Interviewer: What chemical problem does this site pose for an antibody?

Designer: The target is a DinB-like domain-containing protein from Pirellulaceae, and the antibody faces mostly one helix. That helix mixes greasy residues (Pro134, Leu135, Ile137, Ala145, Phe146) with acids (Glu138, Glu141) and a base, Arg148. Nearby lie a polar loop residue, Ser124, and a strand residue, Val127. A binder has to cover the grease without leaving those charges buried and unpaired.

Interviewer: Which sequences are we starting from?

Designer: Residues are counted straight along each chain.

The target: MNELLRTIEAYAKGPDRLESAVAGLAREQRHAKPGPGDWSIHEVVVHLADSDSVSIERMKRIAAMEEPKLLDYDETAFIRELKPELQTIEDALLLFRVNRRQWSRVLRTLPESIFDRVGHHSVSGPVSLRQMIPLYIEHLEGHLAFIRQKRERLMCPLETEQ

The starting antibody, VH and VL: VH: EVQLVESGGGLVQPGGSLRLSCAASGFTLEDYRIHWVRQAPGKGLEWVASIRASVDLTYYADSVKGRFTISADTSKNTAYLQMNSLRAEDTAVYYCARGRNGPDFLSFWSFEYWGQGTLVTVSS VL: DIQMTQSPSSLSASVGDRVTITCRASQSGLIALAWYQQKPGKAPKLLIYSVSKLASGVPSRFSGSRSGTDFTLTISSLQPEDFATYYCQQANLYSLTYTFGQGTKVEIK

Modelled complex:
Amino acid sequence: MNELLRTIEAYAKGPDRLESAVAGLAREQRHAKPGPGDWSIHEVVVHLADSDSVSIERMKRIAAMEEPKLLDYDETAFIRELKPELQTIEDALLLFRVNRRQWSRVLRTLPESIFDRVGHHSVSGPVSLRQMIPLYIEHLEGHLAFIRQKRERLMCPLETEQ
Amino acid sequence: EVQLVESGGGLVQPGGSLRLSCAASGFTLEDYRIHWVRQAPGKGLEWVASIRASVDLTYYADSVKGRFTISADTSKNTAYLQMNSLRAEDTAVYYCARGRNGPDFLSFWSFEYWGQGTLVTVSS
Amino acid sequence: DIQMTQSPSSLSASVGDRVTITCRASQSGLIALAWYQQKPGKAPKLLIYSVSKLASGVPSRFSGSRSGTDFTLTISSLQPEDFATYYCQQANLYSLTYTFGQGTKVEIK
């Protein structure tokens, strides 16, 4: 229980960490693409909101249903096909914050036995609620590191001359 | 340049303790998952433990759970492996490795950079 | 835990040969699989990540593929520097734990 609550609190702090990672960027910096096919910081934030919405729906199914089926989704297709330029960074950050805040409030109240309930992912097989929480902490942290790397490149262009 | 340098290996008696260090340079350790992987003499690779220091998440192989503790001091850019209750089967070269953070989620789970390893011998 | 059974345990080959090494996962599922090369007395080196993506600086003669629970490393034309031991490594994305195959030693015929 103590380790589980610590993990839930780390999950719940994600929105603050995301907002800090993108703080102070101009619109041009958020939309810059360092290379062909690379996501901008804007697109990474939209992806994080999408991923969190999908993962929270999956976790809700596991917690509330008996051995639910969980569908895969194509994160690259969502960014490619669903007009990320129309999805404002402000709304994406708000979606991420509200989703995590509300879901974390529920997670803190669930009996520990609920975290051992299992859902069946269409590609990866069985997964428990207990396993999904650290997975989505790691998902955010990897993208935050990627955002920080992009910020460094934008602040110190390696080959740009005047 | 990314570098990982392990230290602290040596000879120790069964039941003893040892602390390994992994000094990182060329990147901010807090931003990456750091791993310990060991290799017994003449044997294959075995993952031991991992840490994501930014959120203090730790993971352990069943063979070491309860005996080993992975930690990090982000101010020193260094990871540690505290090994207690050592057994003969813990004898190995211990490597420190750094994970990836991109470009996509499936890319996160490989060991991209490795140190040179440090030898731990558990023998009476 | 997902176990990886790697085959063969060793093989002999000549320069220029096509070499194939297989890892079989004990369970189906989403697997982030990597391949490593290790030479005696050296640390492992990442060759392939995410099943089929080449790591930086790795020659194009190396390739990775998957069919069901079988994962394959192929060296299209073996070079003198390719004589080494090769390991597959899976990540269990839900437990965030990792397992290596037993290794395949590639030797000069």
């Amino acid at each position: 229980m103590n380790e589980l609550l610590r993990t839930i609190e780390a999950y719940a702090k994600g929105p603050d960490r995301l907002e800090s990672a993108v703080a102070g960027l101009a619109r041009e910096q958020r939309h810059a693409k360092p290379g062909p096919g690379d996501w901008s910081i804007h697109e990474v934030v939209v992806h994080l909101a999408d991923s969190d919405s999908v993962s929270i729906e999956r976790m809700k199914r596991i917690a509330a249903m008996e051995e639910p089926k969980l569908l895969d989704y194509d994160e690259t297709a969502f960014i490619r096909e669903l007009k990320p330029e129309l999805q404002t960074i402000e709304d994406a950050l708000l979606l991420f914050r509200v989703n995590r805040r509300q879901w974390s409030r529920v997670l803190r109240t669930l009996p520990e036995s609920i975290f051992d309930r299992v859902g069946h992912h269409s590609v990866s097989g069985p997964v428990s609620l207990r396993q999904m929480i650290p997975l989505y902490i790691e998902h955010l942290e990897g993208h935050l590191a990627f955002i920080r790397q992009k910020r460094e490149r934008l602040m110190c262009p390696l080959e740009t001359e005047q | 340049e990314v570098q990982l340098v392990e230290s602290g290996g040596g000879l120790v008696q069964p039941g003893g303790s040892l602390r390994l260090s992994c000094a990182a340079s060329g990147f901010t350790l807090e931003d990456y998952r750091i791993h310990w992987v060991r290799q017994a003499p003449g044997k294959g690779l075995e993952w031991v433990a991992s840490i994501r220091a930014s959120v203090d998440l730790t993971y352990y192989a069943d063979s070491v759970k309860g005996r080993f503790t992975i930690s990090a001091d982000t101010s020193k850019n260094t990871a540690y492996l505290q090994m207690n209750s050592l057994r003969a089967e813990d004898t190995a070269v211990y490597y420190c490795a750094r994970g990836r953070n991109g470009p996509d989620f499936l890319s996160f789970w490989s060991f991209e950079y490795w140190g040179q390893g440090t030898l731990v011998t558990v023998s009476s | 835990d997902i176990q990886m059974t790697q085959s063969p345990s060793s093989l002999s080959a000549s320069v220029g040969d096509r070499v194939t090494i297989t890892c079989r996962a004990s369970q189906s599922g989403l697997i982030a699989l990597a391949w490593y090369q290790q030479k005696p007395g050296k640390a492992p080196k990442l060759l392939i990540y995410s099943v089929s993506k080449l790591a930086s600086g790795v020659p194009s003669r190396f390739s990775g593929s998957r069919s069901g629970t079988d994962f394959t490393l192929t060296i299209s034309s073996l070079q003198p520097e390719d004589f080494a031991t090769y390991y597959c490594q899976q990540a269990n994305l839900y437990s965030l734990t990792y397992t290596f195959g037993q290794g395949t030693k590639v030797e000069i015929k």

Interviewer: How firm is the evidence?

Designer: Every structure and every outcome here is computed by a model; none has been tested at the bench. The starting design is the first baseline, and each design is compared with the baseline of its moment.

Interviewer: Begin with the light chain. VL Tyr94, in CDR-L3, hydrogen-bonds to target Ser124 and lies against Val127, Gln131 and Leu135. What does Tyr94Asn do?

Designer: Predicted affinity holds about level, so the baseline stays. Asn94 gives up the contacts with Gln131 and Leu135 but hydrogen-bonds to the backbone of Ser124 and Pro126, and still touches Val127. Probably the new polar contacts offset the lost ring.

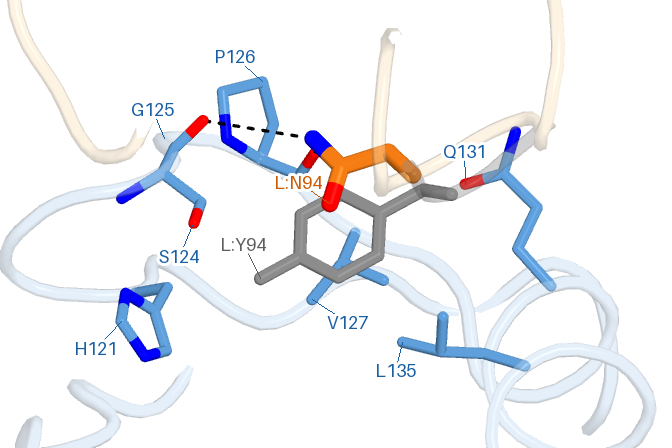
VL Tyr94Asn, with the old side chain in gray, the new one in orange and target residues including Ser124, Val127, Gln131 and Leu135 in blue. Throughout, dashed lines are the polar contacts of just the one model drawn; the text follows the consensus of the predictions, so the two can differ.

Interviewer: Now two swaps in CDR-H2: VH Leu57Phe and Tyr59Thr. Leu57 sits on target Pro134 and Ile137, and Tyr59 hydrogen-bonds to Glu138.

Designer: Predicted affinity falls sharply, and the baseline is unchanged. Phe57 keeps Pro134 and reaches Glu138 but loses Ile137, while Thr59 makes no lasting contact. The lost grease and the lost hydrogen bond may both contribute; this design can't separate them.

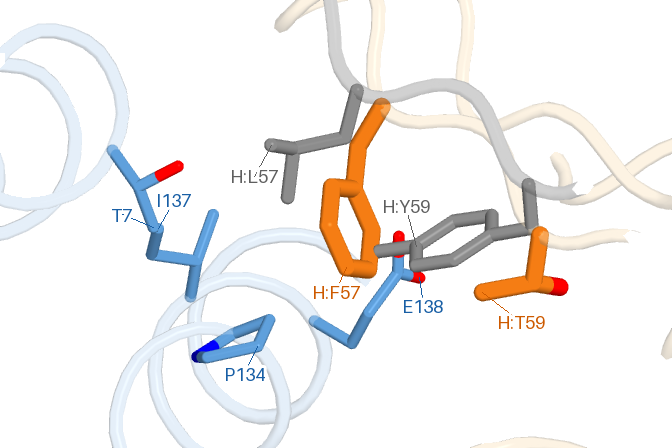
VH Leu57Phe and Tyr59Thr beside target Pro134, Ile137 and Glu138.

Interviewer: What about VH Arg52Pro in CDR-H2 with Phe105Ile in CDR-H3? Arg52 forms a salt bridge with target Glu138 and also touches Glu141; Phe105 covers Leu135 and His139.

Designer: This pair sends predicted affinity down steeply, so it is dropped. The model can't settle on how the complex sits, which leaves no new contacts to read. One likely factor is that proline has no charge to offer Glu138, but the share owed to Ile105 is unknown.

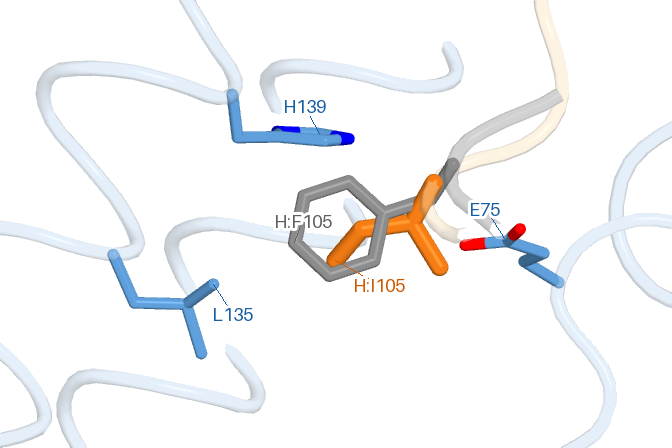
VH Phe105Ile, near target Glu75, Leu135 and His139.

Interviewer: The next design joins VH Phe108Ile, in CDR-H3, to VL Leu96Phe, in CDR-L3. Phe108 rests on target His139 and Gly142, and Leu96 on Pro134 and Leu135.

Designer: Again a large fall in predicted affinity, and the baseline stands. Ile108 finds no stable partner on the target, whereas Phe96 keeps both of its old ones. Elsewhere, VH Tyr59 loses its hydrogen bond to Glu138 and VH Trp109 its contact there. The contacts cast more suspicion on Ile108, though they don't prove it.

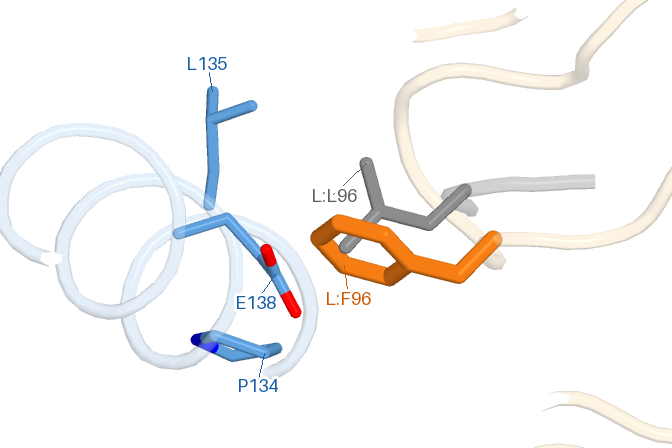
VL Leu96Phe against target Pro134, Leu135 and Glu138.

Interviewer: Try VH Phe105 by itself, then, as Phe105Asn.

Designer: Predicted affinity falls, though less steeply, and the baseline remains. With a single swap, the loss belongs to this position. Asn105 only grazes His139 and leaves Leu135, and VL Tyr94 and Leu96 each lose a contact as well. A small polar side chain is presumably a poor cover for greasy Leu135.

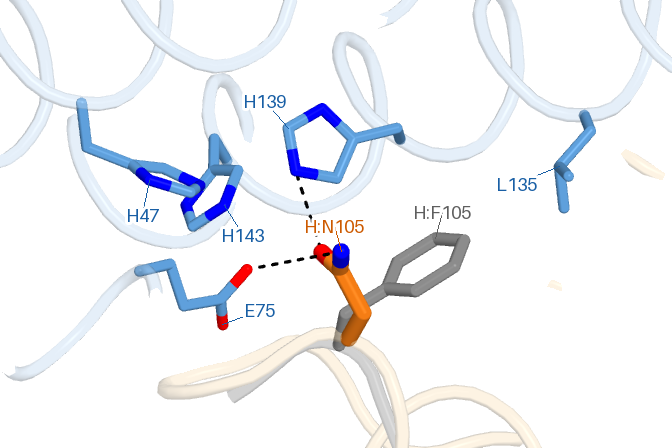
VH Phe105Asn, with target Leu135 and His139 among the residues drawn.

Interviewer: VL Leu96Phe comes back, this time with VH Asp104Arg in CDR-H3. Asp104 starts with only a faint contact, to target Glu75.

Designer: Predicted affinity rises, and this design becomes the baseline. Arg104 lies against Trp39 and hydrogen-bonds to Thr76, while Phe96 adds Glu138 to Pro134 and Leu135. Removing an acid from beside Glu75 plausibly helps, but the gain belongs to the pair. It also shows that Phe96 can sit in an improved design.

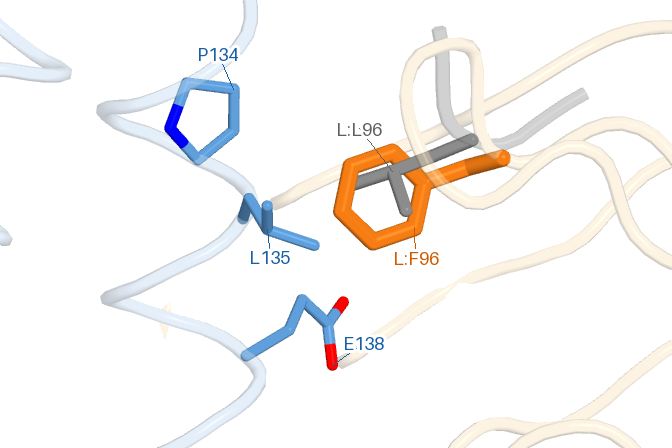
VL Leu96Phe at target Pro134, Leu135 and Glu138.

Interviewer: From that new baseline, the light chain takes Gly29Glu in CDR-L1 and Tyr94Phe in CDR-L3. Gly29 lies just within reach of target Val123 and Ser124.

Designer: A steep drop in predicted affinity, so neither swap is kept. Glu29 now touches Ser124, but neighbouring VL Leu30 loses its backbone hydrogen bond to Val123 and its contact with Ser124. Phe94 keeps much of Tyr94's packing without the hydrogen bond to Ser124. That missing polar link is a reasonable suspect, with Glu29 as another.

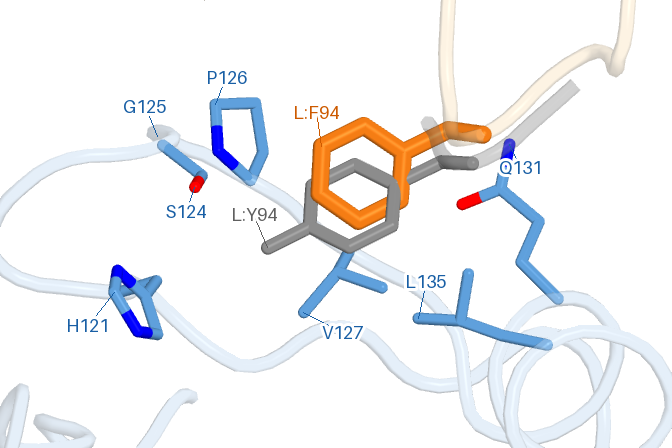
VL Tyr94Phe, facing target Ser124, Val127, Gln131 and Leu135 among others.

Interviewer: Does Tyr94Phe fare differently when it is paired with VH Arg52Ala?

Designer: No, predicted affinity again falls a long way, and the baseline holds. Ala52 has lost the salt bridge and scarcely meets Glu138, and Phe94 again lacks the hydrogen bond to Ser124. Leaving Glu138 without Arg52's positive charge probably costs something, but two polar links vanish together here.

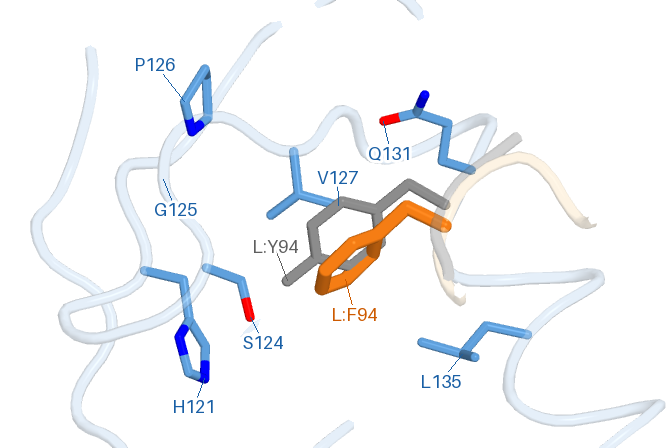
VL Tyr94Phe in its second pairing, with target Ser124 and Val127 among the residues drawn.

Interviewer: Two more in the heavy chain: Ser54Lys in CDR-H2, where Ser54 hydrogen-bonds to target Glu141, and Pro103Gly in CDR-H3, where Pro103 covers Phe146.

Designer: Predicted affinity drops heavily, and the baseline carries on. On charge alone, lysine near Glu141 looks attractive, yet the model finds no placement it trusts. Without one, the contacts can't say which swap does the damage, or why.

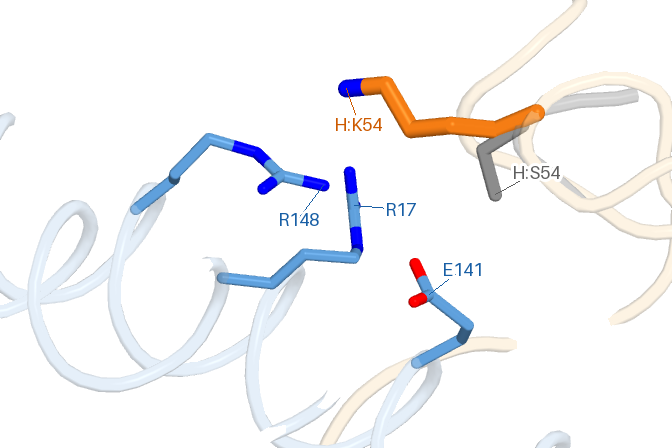
VH Ser54Lys near target Arg17, Glu141 and Arg148.

Interviewer: And VH Val55Ile, in CDR-H2, with Phe105Arg? Val55 packs against target Ile137 and Glu141.

Designer: Down sharply in predicted affinity; the pair is discarded. Once more the complex has no reliable placement. Val55Ile is a mild change, while Phe105Arg puts a charge where an aromatic ring covers Leu135, so Arg105 seems the likelier problem. That is an inference from chemistry, not from contacts.

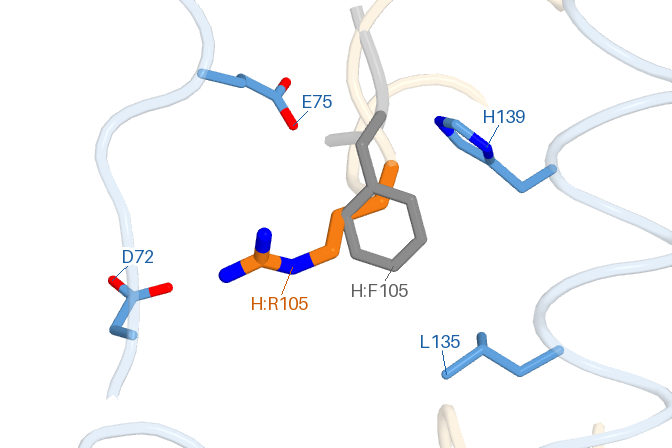
VH Phe105Arg, with target Asp72, Glu75, Leu135 and His139.

Interviewer: Next, VH Arg33His in CDR-H1 and Asn101Met in CDR-H3. Arg33 forms a salt bridge with target Glu138; Asn101 touches Gly142 and Ala145.

Designer: Predicted affinity stays roughly where it is, and the baseline is kept. His33 swaps the salt bridge for a hydrogen bond to the same Glu138. Met101 leaves Gly142 but covers Ala145, Phe146 and Gln149. Some contacts from Arg52, Leu57 and Phe108 disappear, so gains and losses may simply balance.

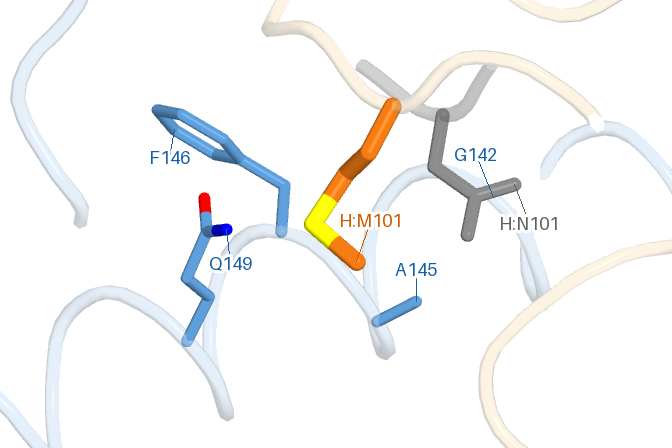
VH Asn101Met over target Gly142, Ala145, Phe146 and Gln149.

Interviewer: Another pair spans the chains: VH Arg52Gly and VL Tyr94Leu.

Designer: Predicted affinity plunges, leaving the baseline in place. Gly52 has no lasting target contact, and Leu94 keeps only Val127. New polar contacts do form, from VH Arg33 to the backbone of Glu138 and from VH Ser54 to Arg17, but they don't rescue the design. Leucine can't replace tyrosine's polar group, and glycine can't replace arginine's charge; either loss could matter.

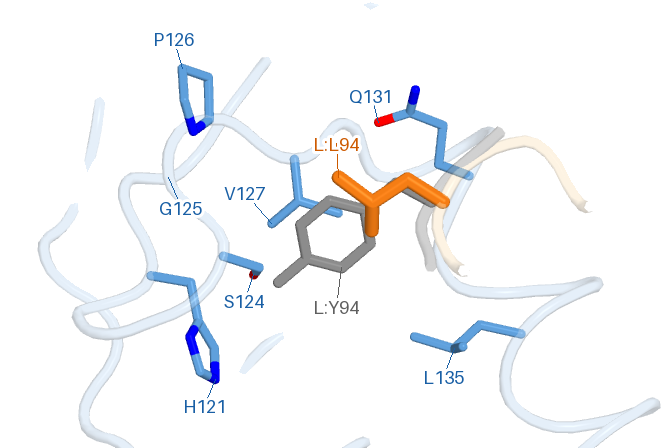
VL Tyr94Leu, with target Ser124, Val127, Gln131 and Leu135 among the residues drawn.

Interviewer: What of VH Asp31Tyr, in CDR-H1, with Tyr59Ser? Asp31 holds a salt bridge to target Arg148, and Tyr59 hydrogen-bonds to Glu138.

Designer: Up goes predicted affinity, and this pair joins the baseline. Tyr31 trades the salt bridge for packing on Arg148, and Ser59 makes no steady contact. Trp109 regains Glu138. An aromatic ring can pack well on an arginine side chain, which may be part of the gain. Evidently the hydrogen bond from Tyr59 isn't essential in this setting.

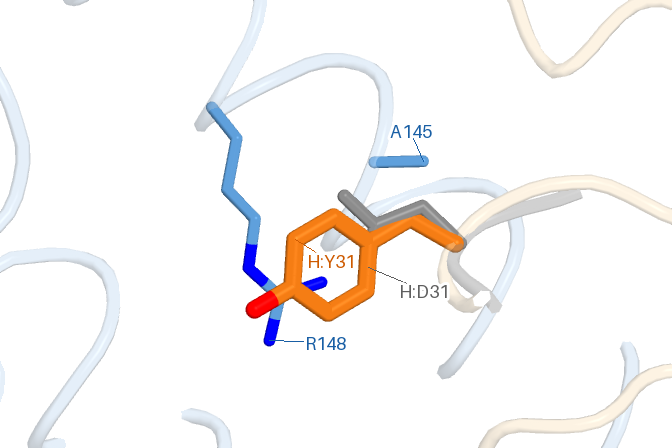
VH Asp31Tyr beside target Ala145 and Arg148.

Interviewer: Suppose two heavy-chain positions return to their starting residues: Tyr31Asp and Arg104Asp.

Designer: Little moves: predicted affinity is about level, and the baseline keeps Tyr31 and Arg104. Asp31 recovers its salt bridge with Arg148 and touches Ala145, while Asp104 loses the contacts with Trp39 and Thr76. Perhaps the restored charge pair makes up for what Arg104 gave. Either way, neither residue looks indispensable.

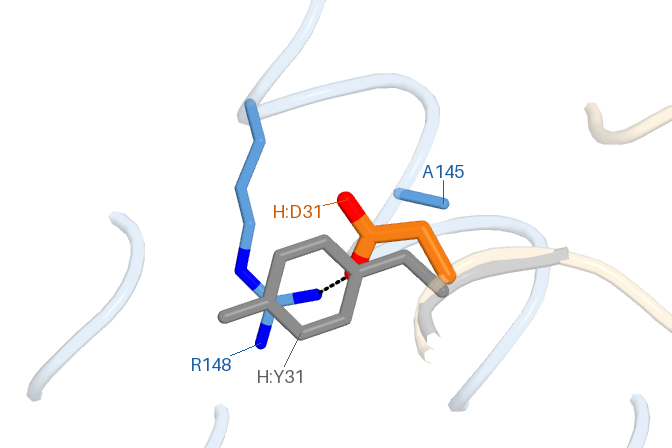
VH Tyr31Asp, with target Ala145 and Arg148.

Interviewer: One swap alone now: VH Asn101Val.

Designer: Predicted affinity climbs, and Val101 enters the baseline. The credit is clear, because nothing else changes. Val101 leaves Gly142, keeps Ala145 and adds Phe146 and Gln149, while the backbone of VH Pro103 gains a hydrogen bond to His143. A greasy side chain likely suits Ala145 and Phe146 better than polar asparagine does.

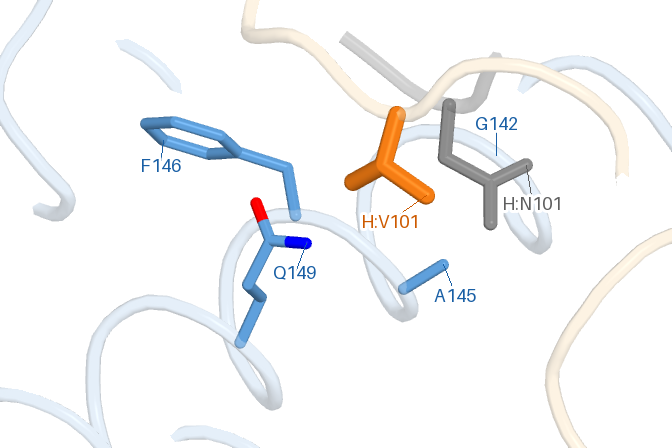
VH Asn101Val at target Gly142, Ala145, Phe146 and Gln149.

Interviewer: And VH Arg33Lys with Phe108Glu? In this baseline, Phe108 touches target Gly142 and His143.

Designer: There is no real change in predicted affinity, so the baseline stays as it is. Lys33 keeps both the packing and the salt bridge with Glu138, as its matching positive charge would suggest. Glu108 loses His143 but holds Gly142, unlike the earlier Ile108, which holds nothing.

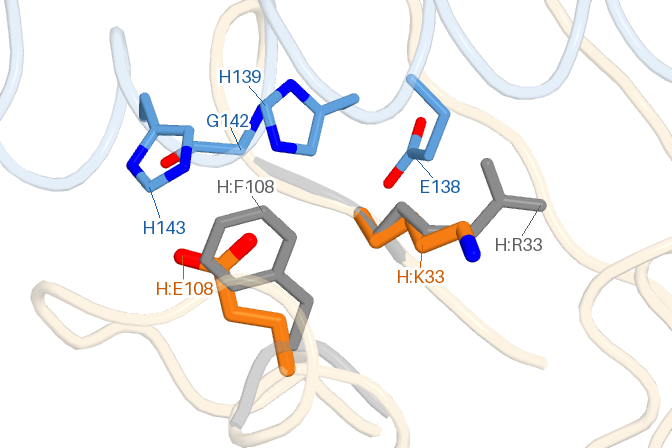
VH Phe108Glu and Arg33Lys near target Glu138, His139, Gly142 and His143.

Interviewer: So which design ends up on top?

Designer: The one that brings in Asn101Val. Against the start it carries VH Asp31Tyr, Tyr59Ser, Asn101Val and Asp104Arg, plus VL Leu96Phe. Its predicted affinity is far above the starting design's, and the model is confident of its interface.

The final antibody, VH and VL: VH: EVQLVESGGGLVQPGGSLRLSCAASGFTLEYYRIHWVRQAPGKGLEWVASIRASVDLTSYADSVKGRFTISADTSKNTAYLQMNSLRAEDTAVYYCARGRVGPRFLSFWSFEYWGQGTLVTVSS VL: DIQMTQSPSSLSASVGDRVTITCRASQSGLIALAWYQQKPGKAPKLLIYSVSKLASGVPSRFSGSRSGTDFTLTISSLQPEDFATYYCQQANLYSFTYTFGQGTKVEIK

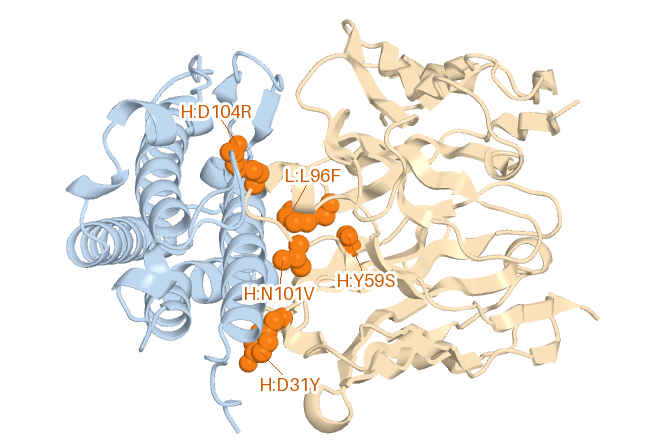
The whole final complex, with the target in pale blue, the antibody in pale orange and the side chains that differ from the start as orange spheres.

Interviewer: What does this target want from a binder?

Designer: The predictions favor positive charge facing Glu138. VH Arg33 supplies it, and lysine or histidine there holds level in pairs. Arg52 looks worth keeping too: proline, alanine and glycine all appear in steep falls, though never alone.

Over Leu135 and His139, they favor an aromatic at VH 105. Asparagine alone lowers predicted affinity, and isoleucine and arginine sit in failing pairs. Beside Ala145 and Phe146, VH 101 does best with a compact greasy side chain, valine.

At VL 94, the model favors a side chain that can hydrogen-bond at Ser124. Tyrosine and asparagine score alike, while phenylalanine and leucine occur only in designs that drop sharply, always with a partner swap. Phenylalanine at VL 96 is a sensible choice over Pro134 and Leu135, but its own share is unproven.

Some positions have slack. VH 31 accepts tyrosine or aspartate near Arg148, VH 59 needn't touch the target, and Arg104 is useful but unproven. VH 108 tolerates glutamate in a pair, while isoleucine there is suspect. Changes at VH 54, 55, 57 and 103 call for caution: each appears only in a paired design that falls steeply, so the blame stays open.

What to avoid, then, is stripping the positive charge from around Glu138, putting polar or charged groups over Leu135, and leaving Ser124 without a polar partner.